# Fitting a nanobody to a CheY-like receiver domain

A leucine juts from a helix of the target, offering a hydrophobic knob for a binder to close around. The target is the receiver domain of a Pseudomonadota response regulator that also has AAA-type ATPase and DNA-binding domains, and the binder is a nanobody. All structures and outcomes here are computed predictions, untested by experiment.

Target sequence: MINVLIVDDDELFRAMLEEMVRREGYQVRAVTNGNEALLAIARQPPDLIITDILMPEKDGIELIAELAQRDSRIPIIAVSGGRRAISLEFNLESAALMGVRATLPKPFTRDALRRAIAEALQ

Starting nanobody: QVQLVESGGGLVQAGGSLRLSCAASESISSLGAMGWFRQAPGPEREFVATINIGDGITYYRNSVKGRFTISRDNAKNTVYLQMNNMKPEDTAVYYCAAVRKLTPYPFRPPRYWGQGTQVTVSS

Backbone model:
């Protein structure tokens, strides 16, 4: 059973993404920031992380960098929303430079998410 | 195919400063992000700094915040890393890296790398 960790501070988007991922047949946990994510990873490593880039405490880039410094091999999908960021492409290129498996600008379809998850888990 | 050429490496005393340059083979305004990574003697490599070319937003590894500054000069197609108050733990081969603008996003987006430049900090 594949376990997915969602990291997103937007309550409504986080709940929607949780349901979308659960409907694909995955086990899912969700946390609200990078510090909670690091604690959740330490308790039970997920098979996949889906993280929003913009978050209030430890943002998604900082989380990605921390995991890389810990030699983590967990695949990461980075997501970012244009309305909550300076630009739609705000941190996605920076996340790509850091080596994430996929980037997904908000909003995205269920089909786009399904494909990104399948490719990230290969 | 983006080619990246680093320069400015060398030997510096602890507390000193060094400026690395990364010249791109094409206009950097057509790239999405550029950054610096380093690999110390041994197996570890680590992120140092990135800059988003479009909006200029930067990110730094915590251990270099306040000491290192990444910047760009679009006219010279160059990204810089100003390294101040250097410490022996900053000794590494420094690599410039870049990604293209993403639209639509491919899986495992290609990262372009320079050849590296050695930086050595003596105590």
């Amino acid at each position: 059973m594949i376990n997915v960790l969602i990291v997103d501070d937007d309550e409504l988007f986080r709940a929607m993404l949780e349901e979308m991922v659960r409907r694909e047949g995955y086990q899912v946990r969700a946390v609200t920031n990078g510090n909670e994510a690091l604690l959740a990873i330490a308790r039970q490593p997920p098979d996949l992380i889906i993280t929003d880039i913009l978050m209030p405490e430890k943002d998604g880039i900082e989380l990605i960098a921390e995991l890389a410094q810990r030699d983590s091999r967990i695949p990461i999908i980075a997501v970012s929303g244009g309305r909550r960021a300076i630009s739609l492409e705000f941190n996605l290129e920076s996340a790509a430079l850091m080596g994430v498996r996929a980037t997904l600008p908000k909003p995205f379809t269920r089909d786009a998410l399904r494909r990104a998850i399948a490719e990230a888990l290969q | 195919q983006v080619q990246l050429v680093e320069s400015g490496g060398g030997l510096v005393q602890a507390g000193g400063s060094l400026r690395l340059s990364c010249a791109a083979s094409e206009s950097i305004s057509s790239l999405g992000a550029m950054g610096w990574f380093r690999q110390a003697p041994g197996p570890e490599r680590e992120f140092v700094a990135t800059i988003n070319i479009g909006d200029g937003i930067t990110y730094y590894r915590n251990s270099v915040k306040g000491r290192f500054t990444i910047s760009r000069d679009n006219a010279k197609n160059t990204v810089y890393l100003q390294m101040n108050n250097m410490k022996p733990e900053d000794t590494a081969v420094y690599y410039c890296a870049a990604v293209r603008k993403l639209t639509p996003y491919p899986f495992r987006p290609p990262r372009y790398w320079g050849q590296g430049t050695q930086v050595t900090v003596s105590s």

Numbering runs sequentially along each chain, without an antibody scheme. That leucine is target Leu97, initially surrounded by binder Phe37, Thr50, Val99 and Arg111. Of the nanobody's binding loops, CDR2 lies near target Phe90 to Ser94, while CDR3 reaches across to target Thr103 and Arg115. Every mutation is in the binder, and each variant is compared with its parent, the best design so far.

## p.Pro106Val/p.Phe107Leu

With p.Pro106Val/p.Phe107Leu in CDR3, predicted binding is stronger. Pro106 has no lasting contact, whereas Val106 hydrogen-bonds backbone to backbone with target Thr103. Valine has the amide hydrogen that proline lacks, which plausibly lets the loop pair with this strand. Leu107 still rests on target Arg115 and Ala116 but leaves Glu119. Their separate contributions are unknown, and both are carried forward.

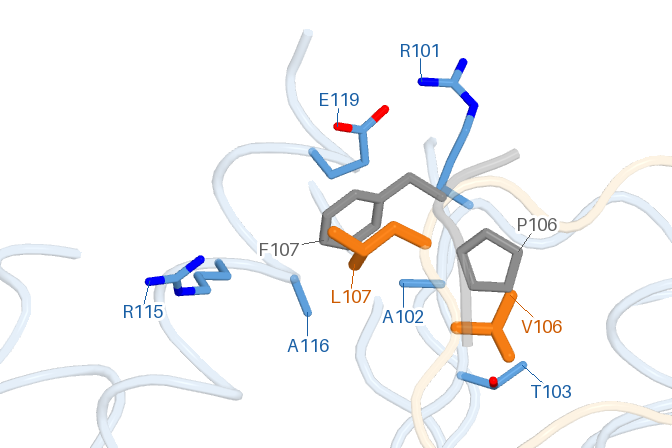
p.Pro106Val/p.Phe107Leu beside target Thr103, Arg115, Ala116 and Glu119, with old side chains gray, new ones orange and target residues blue. Throughout, dashed lines are the polar contacts of just the one model drawn; the text goes by what most predictions agree on, which may be fewer bonds.

## p.Pro104Gln/p.Arg111Ser

The CDR3 pair p.Pro104Gln/p.Arg111Ser is predicted to impair binding greatly. In the parent, Pro104 lies against target Pro105 and makes a backbone hydrogen bond to target Thr103. Arg111 covers target Leu97 and Gly99 and bonds to the Leu97 backbone. Neither replacement holds a steady contact, and serine is probably too short to span arginine's reach. The parent stays.

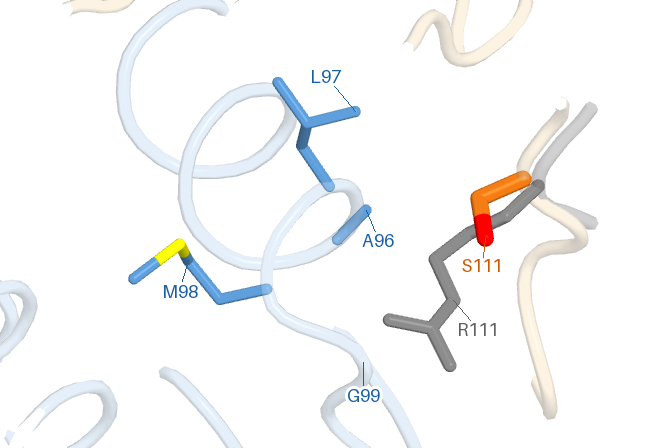
p.Arg111Ser beside target Ala96, Leu97, Met98 and Gly99.

## p.Ile57Asp/p.Thr103Glu

Adding acids to CDR2 and CDR3 through p.Ile57Asp/p.Thr103Glu is predicted to improve binding. Asp57 grazes target Asn91, where isoleucine has no regular partner, and binder Glu103 only brushes target Leu92 and Thr103. Elsewhere, binder Arg108 gains a hydrogen bond to the backbone of target Gln122, while Asn52 stops packing against target Phe90. These modest changes do not clearly explain the gain. Both mutations join the parent.

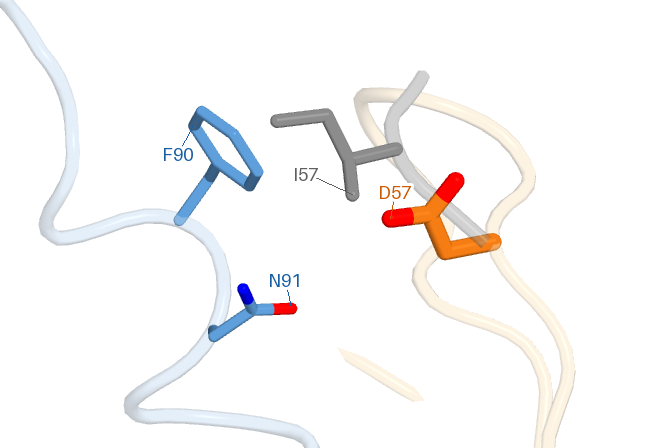
p.Ile57Asp near target Phe90 and Asn91.

## p.Asn52Ser/p.Tyr105Val

Predicted binding is much weaker with p.Asn52Ser/p.Tyr105Val. In CDR2, Ser52 loses light contacts with target Asn91 and Glu93. In CDR3, Val105 keeps target Leu104 and Pro105 but misses Ala112. Binder Pro104 also loses its backbone hydrogen bond, Phe47 leaves target Ala68, and Arg61 loses a salt bridge to target Asp71. The pair may unsettle how the loops sit, though neither mutation can be blamed alone. It is discarded.

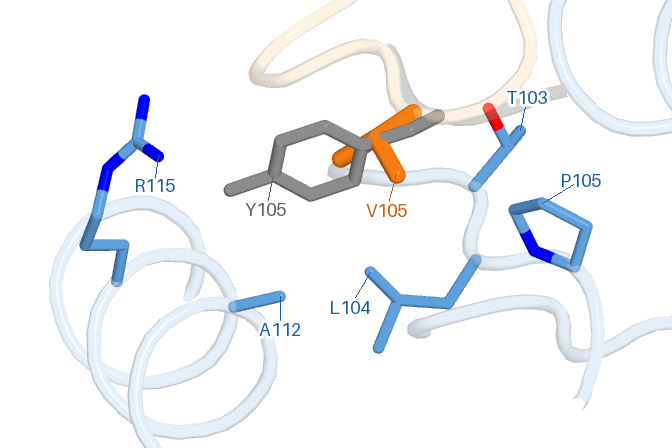
p.Tyr105Val beside target Leu104, Pro105 and Ala112.

## p.Asn52Ser/p.Asp57Ser

The CDR2 variant p.Asn52Ser/p.Asp57Ser has weaker predicted binding and is not kept. Ser52 again skims only target Phe90 and Ser94, and Ser57 loses touch with Asn91. The framework contacts with target Ala68 and Asp71 also disappear. Serine may be too small to engage this largely polar patch as the parent does.

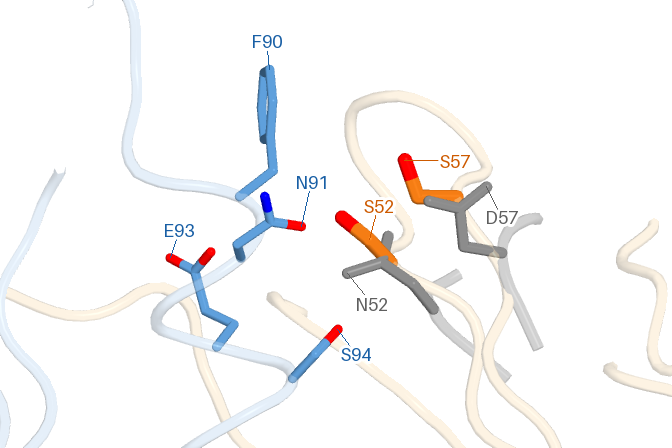
p.Asn52Ser/p.Asp57Ser near target Phe90, Asn91, Glu93 and Ser94.

## p.Asp55Met/p.Asp57Thr

Replacing CDR2's aspartates through p.Asp55Met/p.Asp57Thr is predicted to impair binding. Met55 and binder Asn52 now pack against target Phe90, but Thr57 loses Asn91. Binder Phe47 leaves target Ala68, and Arg61 loses its bond to the backbone of target Gln69. Extra hydrophobic contact at Phe90 seems insufficient to offset the other changes, and the parent stands.

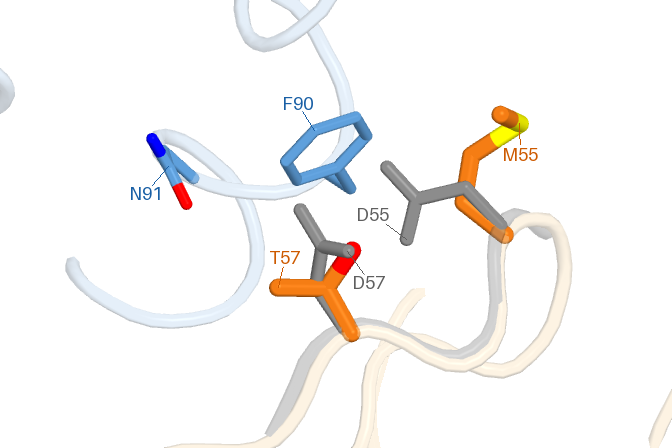
p.Asp55Met/p.Asp57Thr near target Phe90 and Asn91, with the old binder laid onto the new pose.

## p.Thr50Phe/p.Pro104Ile

With p.Thr50Phe/p.Pro104Ile, spanning CDR2 and CDR3, predicted binding is far weaker. The variant cannot be placed reliably, so its contacts are unknown. Thr50 already sits against target Leu97, where a phenyl ring might not fit, and isoleucine could disturb the loop beside target Pro105. Neither is retained.

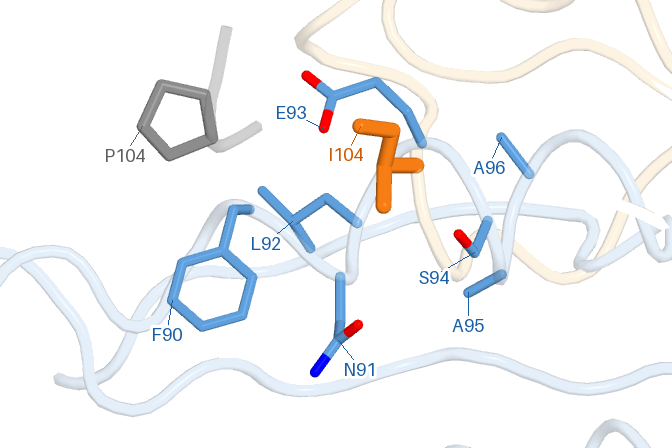
p.Pro104Ile laid onto the parent's pose, with target Phe90 through Ala96.

## p.Asn52Ser/p.Tyr59Val

Shrinking CDR2 side chains with p.Asn52Ser/p.Tyr59Val leaves predicted binding weaker. Tyr59 spans target Ile61 and Ala65, whereas valine reaches only Ile61, and Ser52 slips away from Phe90 and Glu93. Binder Phe47 trades target Ala68 for Ala65, and Ala33 loses target Leu97. Despite some gains elsewhere, the parent stays. Every Ser52 variant so far fares worse, which suggests a preference for asparagine without isolating it.

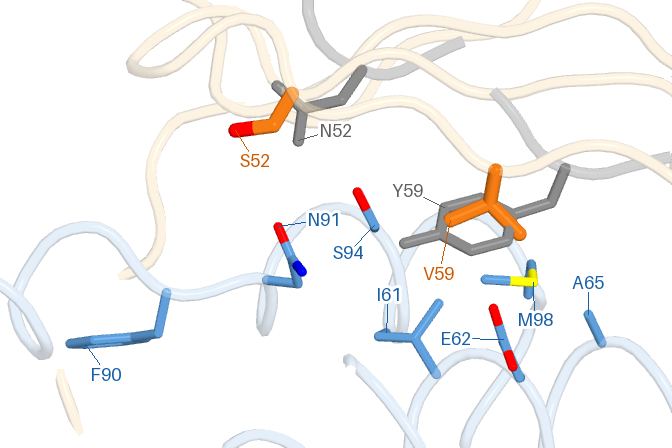
p.Asn52Ser/p.Tyr59Val with target Ile61, Ala65, Asn91 and Ser94.

## p.Ala33Gln/p.Arg111Leu

The combination p.Ala33Gln/p.Arg111Leu is predicted to impair binding severely and is dropped. No dependable arrangement of the complex emerges. In the parent, CDR1's Ala33 nestles against target Glu93 and Leu97, where glutamine may be too bulky. Leucine at 111 also cannot supply arginine's side-chain hydrogen bond to the target backbone.

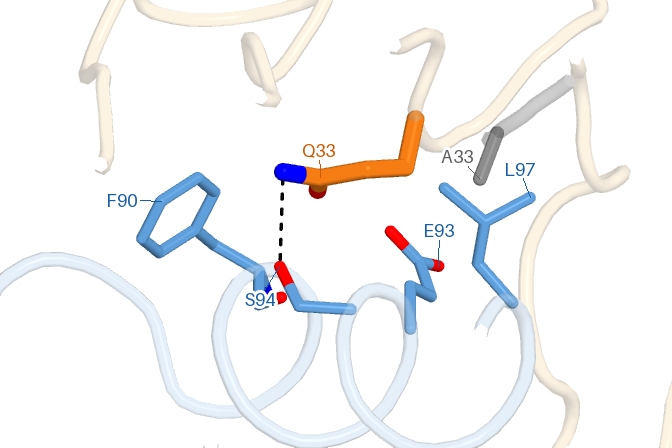
p.Ala33Gln beside target Phe90, Glu93, Ser94 and Leu97.

## p.Tyr105Ile/p.Arg111Ile

For p.Tyr105Ile/p.Arg111Ile in CDR3, predicted binding is much weaker. Ile105 retains target Leu104 and Pro105 but loses Ala112. Ile111 still touches target Leu97 but cannot bond to its backbone, and binder Ala33 loses its Leu97 packing. Hydrophobic contact alone may be inadequate at 111, although the change at 105 could also matter. The parent is unchanged.

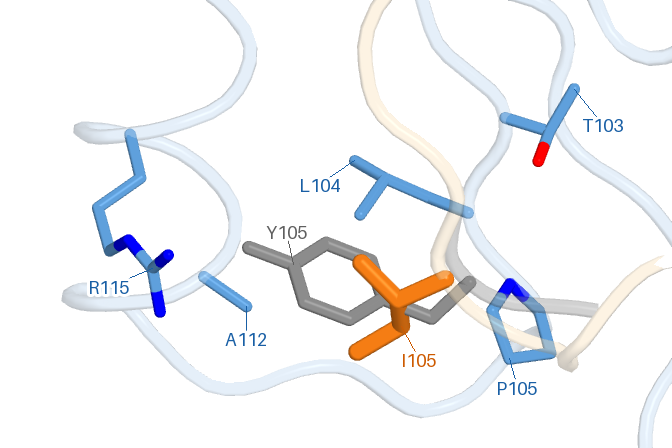
p.Tyr105Ile beside target Leu104, Pro105 and Ala112.

## p.Asp57Gln/p.Ala98Pro

Introducing p.Asp57Gln/p.Ala98Pro makes predicted binding far weaker, and the variant is set aside. Its placement is too uncertain to read contacts from. In the parent, Asp57 and Ala98 merely graze target Asn91 and Leu97, respectively. Proline at the base of CDR3 might distort the strand supporting the loop, but this is conjecture.

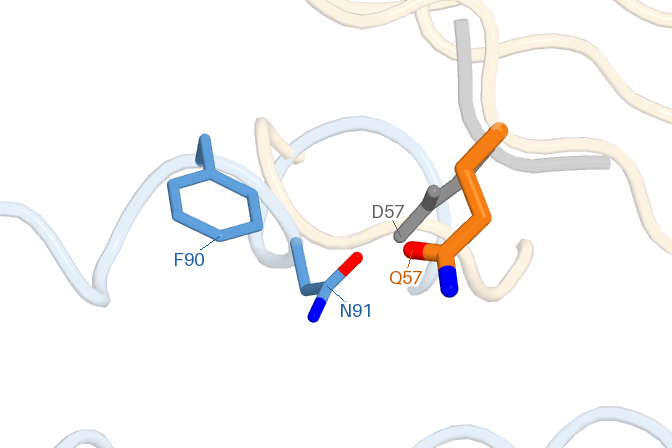
p.Asp57Gln laid onto the parent's pose near target Phe90 and Asn91.

## p.Pro104Gly/p.Tyr105Val

The CDR3 pair p.Pro104Gly/p.Tyr105Val is predicted to improve binding. Gly104 gives up proline's backbone hydrogen bond and only skims target Thr103 and Pro105. Val105 lets go of target Pro105 but holds Leu104 and Ala112. Binder Leu102 gains packing with target Thr103, Tyr59 meets target Met98, and Asn62 bonds to target Gln69, while Phe47 and Arg61 lose some contacts.

Earlier, alongside Pro104 and Ser52, Val105 misses Ala112. Flexible glycine may let it settle differently on this hydrophobic patch, so a mutation's value can depend on its neighbors. Both mutations pass into the parent.

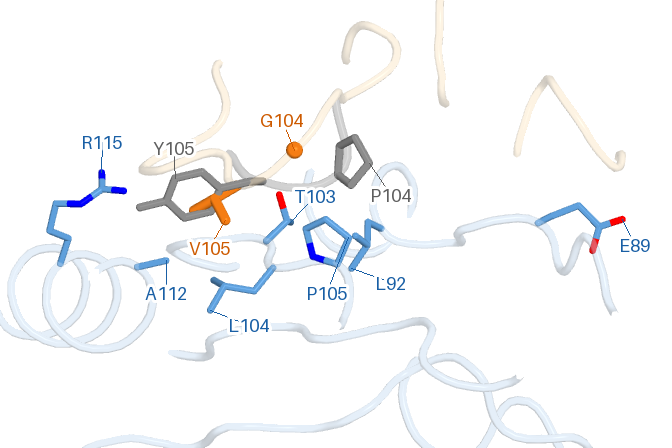
p.Pro104Gly/p.Tyr105Val beside target Thr103, Leu104, Pro105 and Ala112.

## p.Gly54Ser/p.Gly56Asp

Predicted binding is essentially unchanged by p.Gly54Ser/p.Gly56Asp. Neither CDR2 position engages the target consistently before or after, which probably explains the tolerance. The parent keeps its glycines.

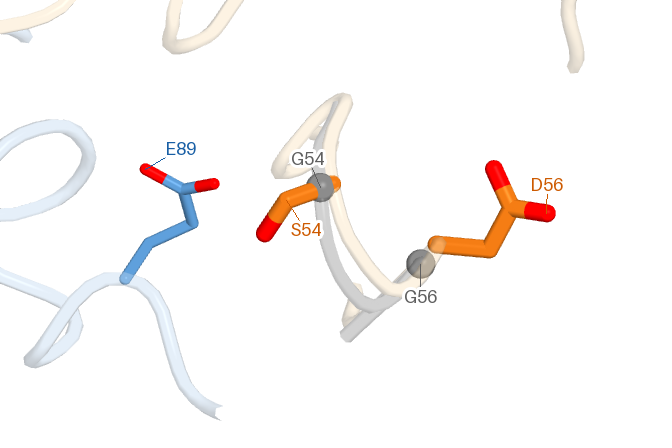
p.Gly54Ser/p.Gly56Asp with target Glu89.

## p.Asn52Tyr/p.Val105Tyr

Placing tyrosines in CDR2 and CDR3 with p.Asn52Tyr/p.Val105Tyr is predicted to impair binding sharply. The nanobody shifts: Tyr52 leaves the Phe90 patch for target Gly99, Val100 and Arg101. Tyr105 lies against target Thr103 and Leu104 and pairs with the backbone of target Ala78, while binder Leu107 loses target Arg115. Earlier parents accommodate Tyr105, so bulk at 52 is the likelier cause, though those parents lack Gly104. The variant is discarded.

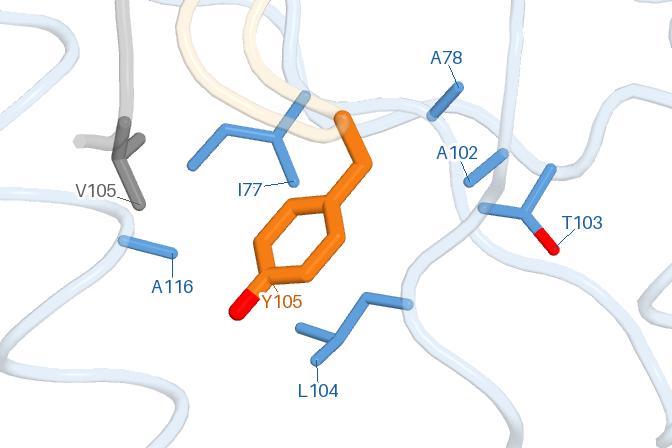
p.Val105Tyr near target Ala78, Thr103 and Leu104, with the old binder laid onto the new pose.

## p.Gly35Tyr/p.Gly104Phe

With p.Gly35Tyr/p.Gly104Phe, predicted binding is much weaker, and no trustworthy pose is found. In the parent, CDR1's Gly35 just reaches target Leu97, so tyrosine could crowd that leucine. Phenylalanine at 104 adds bulk and probably restricts CDR3. Both glycines stay.

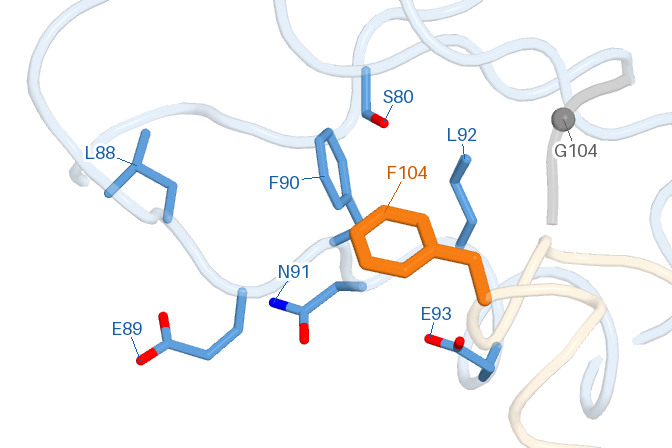
p.Gly104Phe laid onto the parent's pose, with target Ser80 and Leu88 through Glu93.

## p.Val99Arg/p.Arg111Met

The CDR3 variant p.Val99Arg/p.Arg111Met has far weaker predicted binding and is not adopted. Its position on the target is unresolved. Val99 normally fits against target Glu93, Ala96 and Leu97. Arginine might pair with the glutamate, but would probably bury charge against the hydrophobic residues, while Met111 lacks arginine's side-chain hydrogen-bond donors.

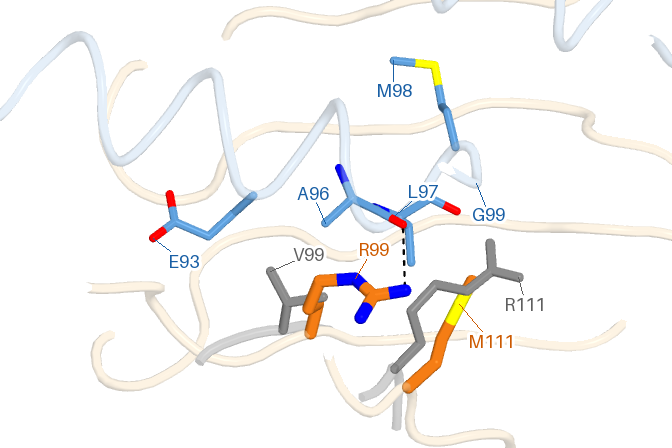
p.Val99Arg/p.Arg111Met beside target Glu93, Ala96, Leu97 and Gly99.

## p.Lys101Asn/p.Val106Leu

Changing CDR3 by p.Lys101Asn/p.Val106Leu is predicted to impair binding greatly, so the parent stays. Asn101 brushes target Glu93 just as lysine does, and Leu106 preserves the backbone pairing with target Thr103. The contacts do not explain this loss.

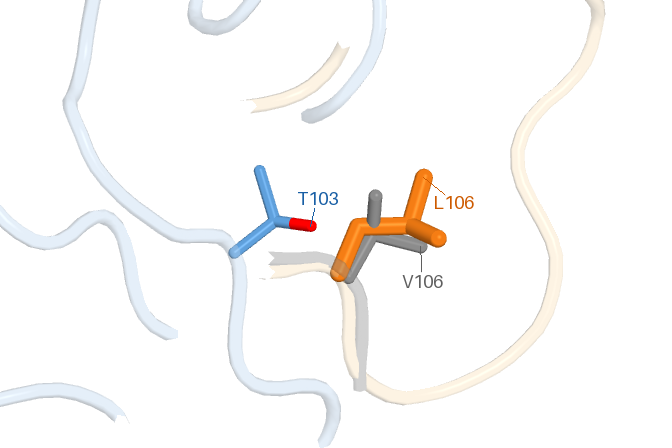
p.Val106Leu beside target Thr103.

## The resulting design

The best design carries p.Ile57Asp/p.Thr103Glu/p.Pro104Gly/p.Tyr105Val/p.Pro106Val/p.Phe107Leu. Its predicted binding is far stronger than the starting nanobody's, and its interface is modelled with confidence.

Final sequence: QVQLVESGGGLVQAGGSLRLSCAASESISSLGAMGWFRQAPGPEREFVATINIGDGDTYYRNSVKGRFTISRDNAKNTVYLQMNNMKPEDTAVYYCAAVRKLEGVVLRPPRYWGQGTQVTVSS

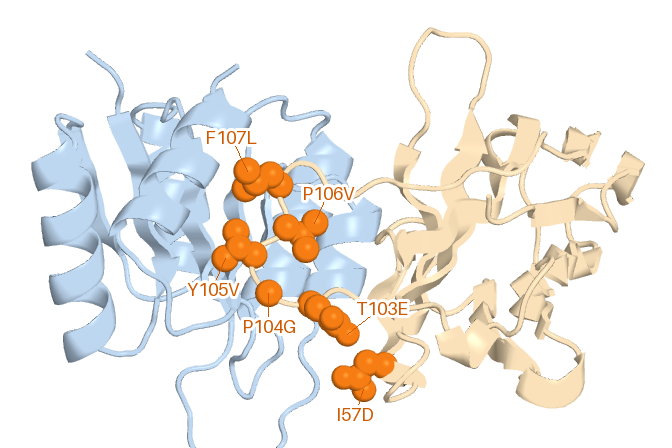
The whole final complex, with the target pale blue, the binder pale orange and side chains that differ from the start as orange spheres.

## What this target wants from a binder

The predictions favor a snug enclosure for target Leu97, built from binder Ala33, Phe37, Thr50, Val99 and Arg111. Compact residues appear to suit 33, 35, 50 and 99, while arginine at 111 combines packing with a hydrogen bond to the target backbone. Every variant that enlarges those compact residues or replaces Arg111 has much weaker predicted binding, although each involves a pair of mutations.

Along the target strand at Thr103, they favor a free backbone amide at binder 106, supplied by valine. Aliphatic Leu102, Val105 and Leu107 cover the nearby surface, including target Leu92, Leu104, Ala112 and Ala116, and Val105 is favored together with Gly104.

Across the site, aromatic Phe47 and Tyr59 cover target Ile61, Ala65 and Met98. In the final model, binder Glu44, Asp57 and Arg108 form salt bridges with target Arg73, Lys58 and Glu119, respectively. The predictions favor keeping polar Asn52 and Asp57, and tolerate small polar residues at 54 and 56. They argue against crowding target Leu97, putting proline at the base of CDR3, or giving up Arg111's hydrogen bond for hydrophobic contact alone.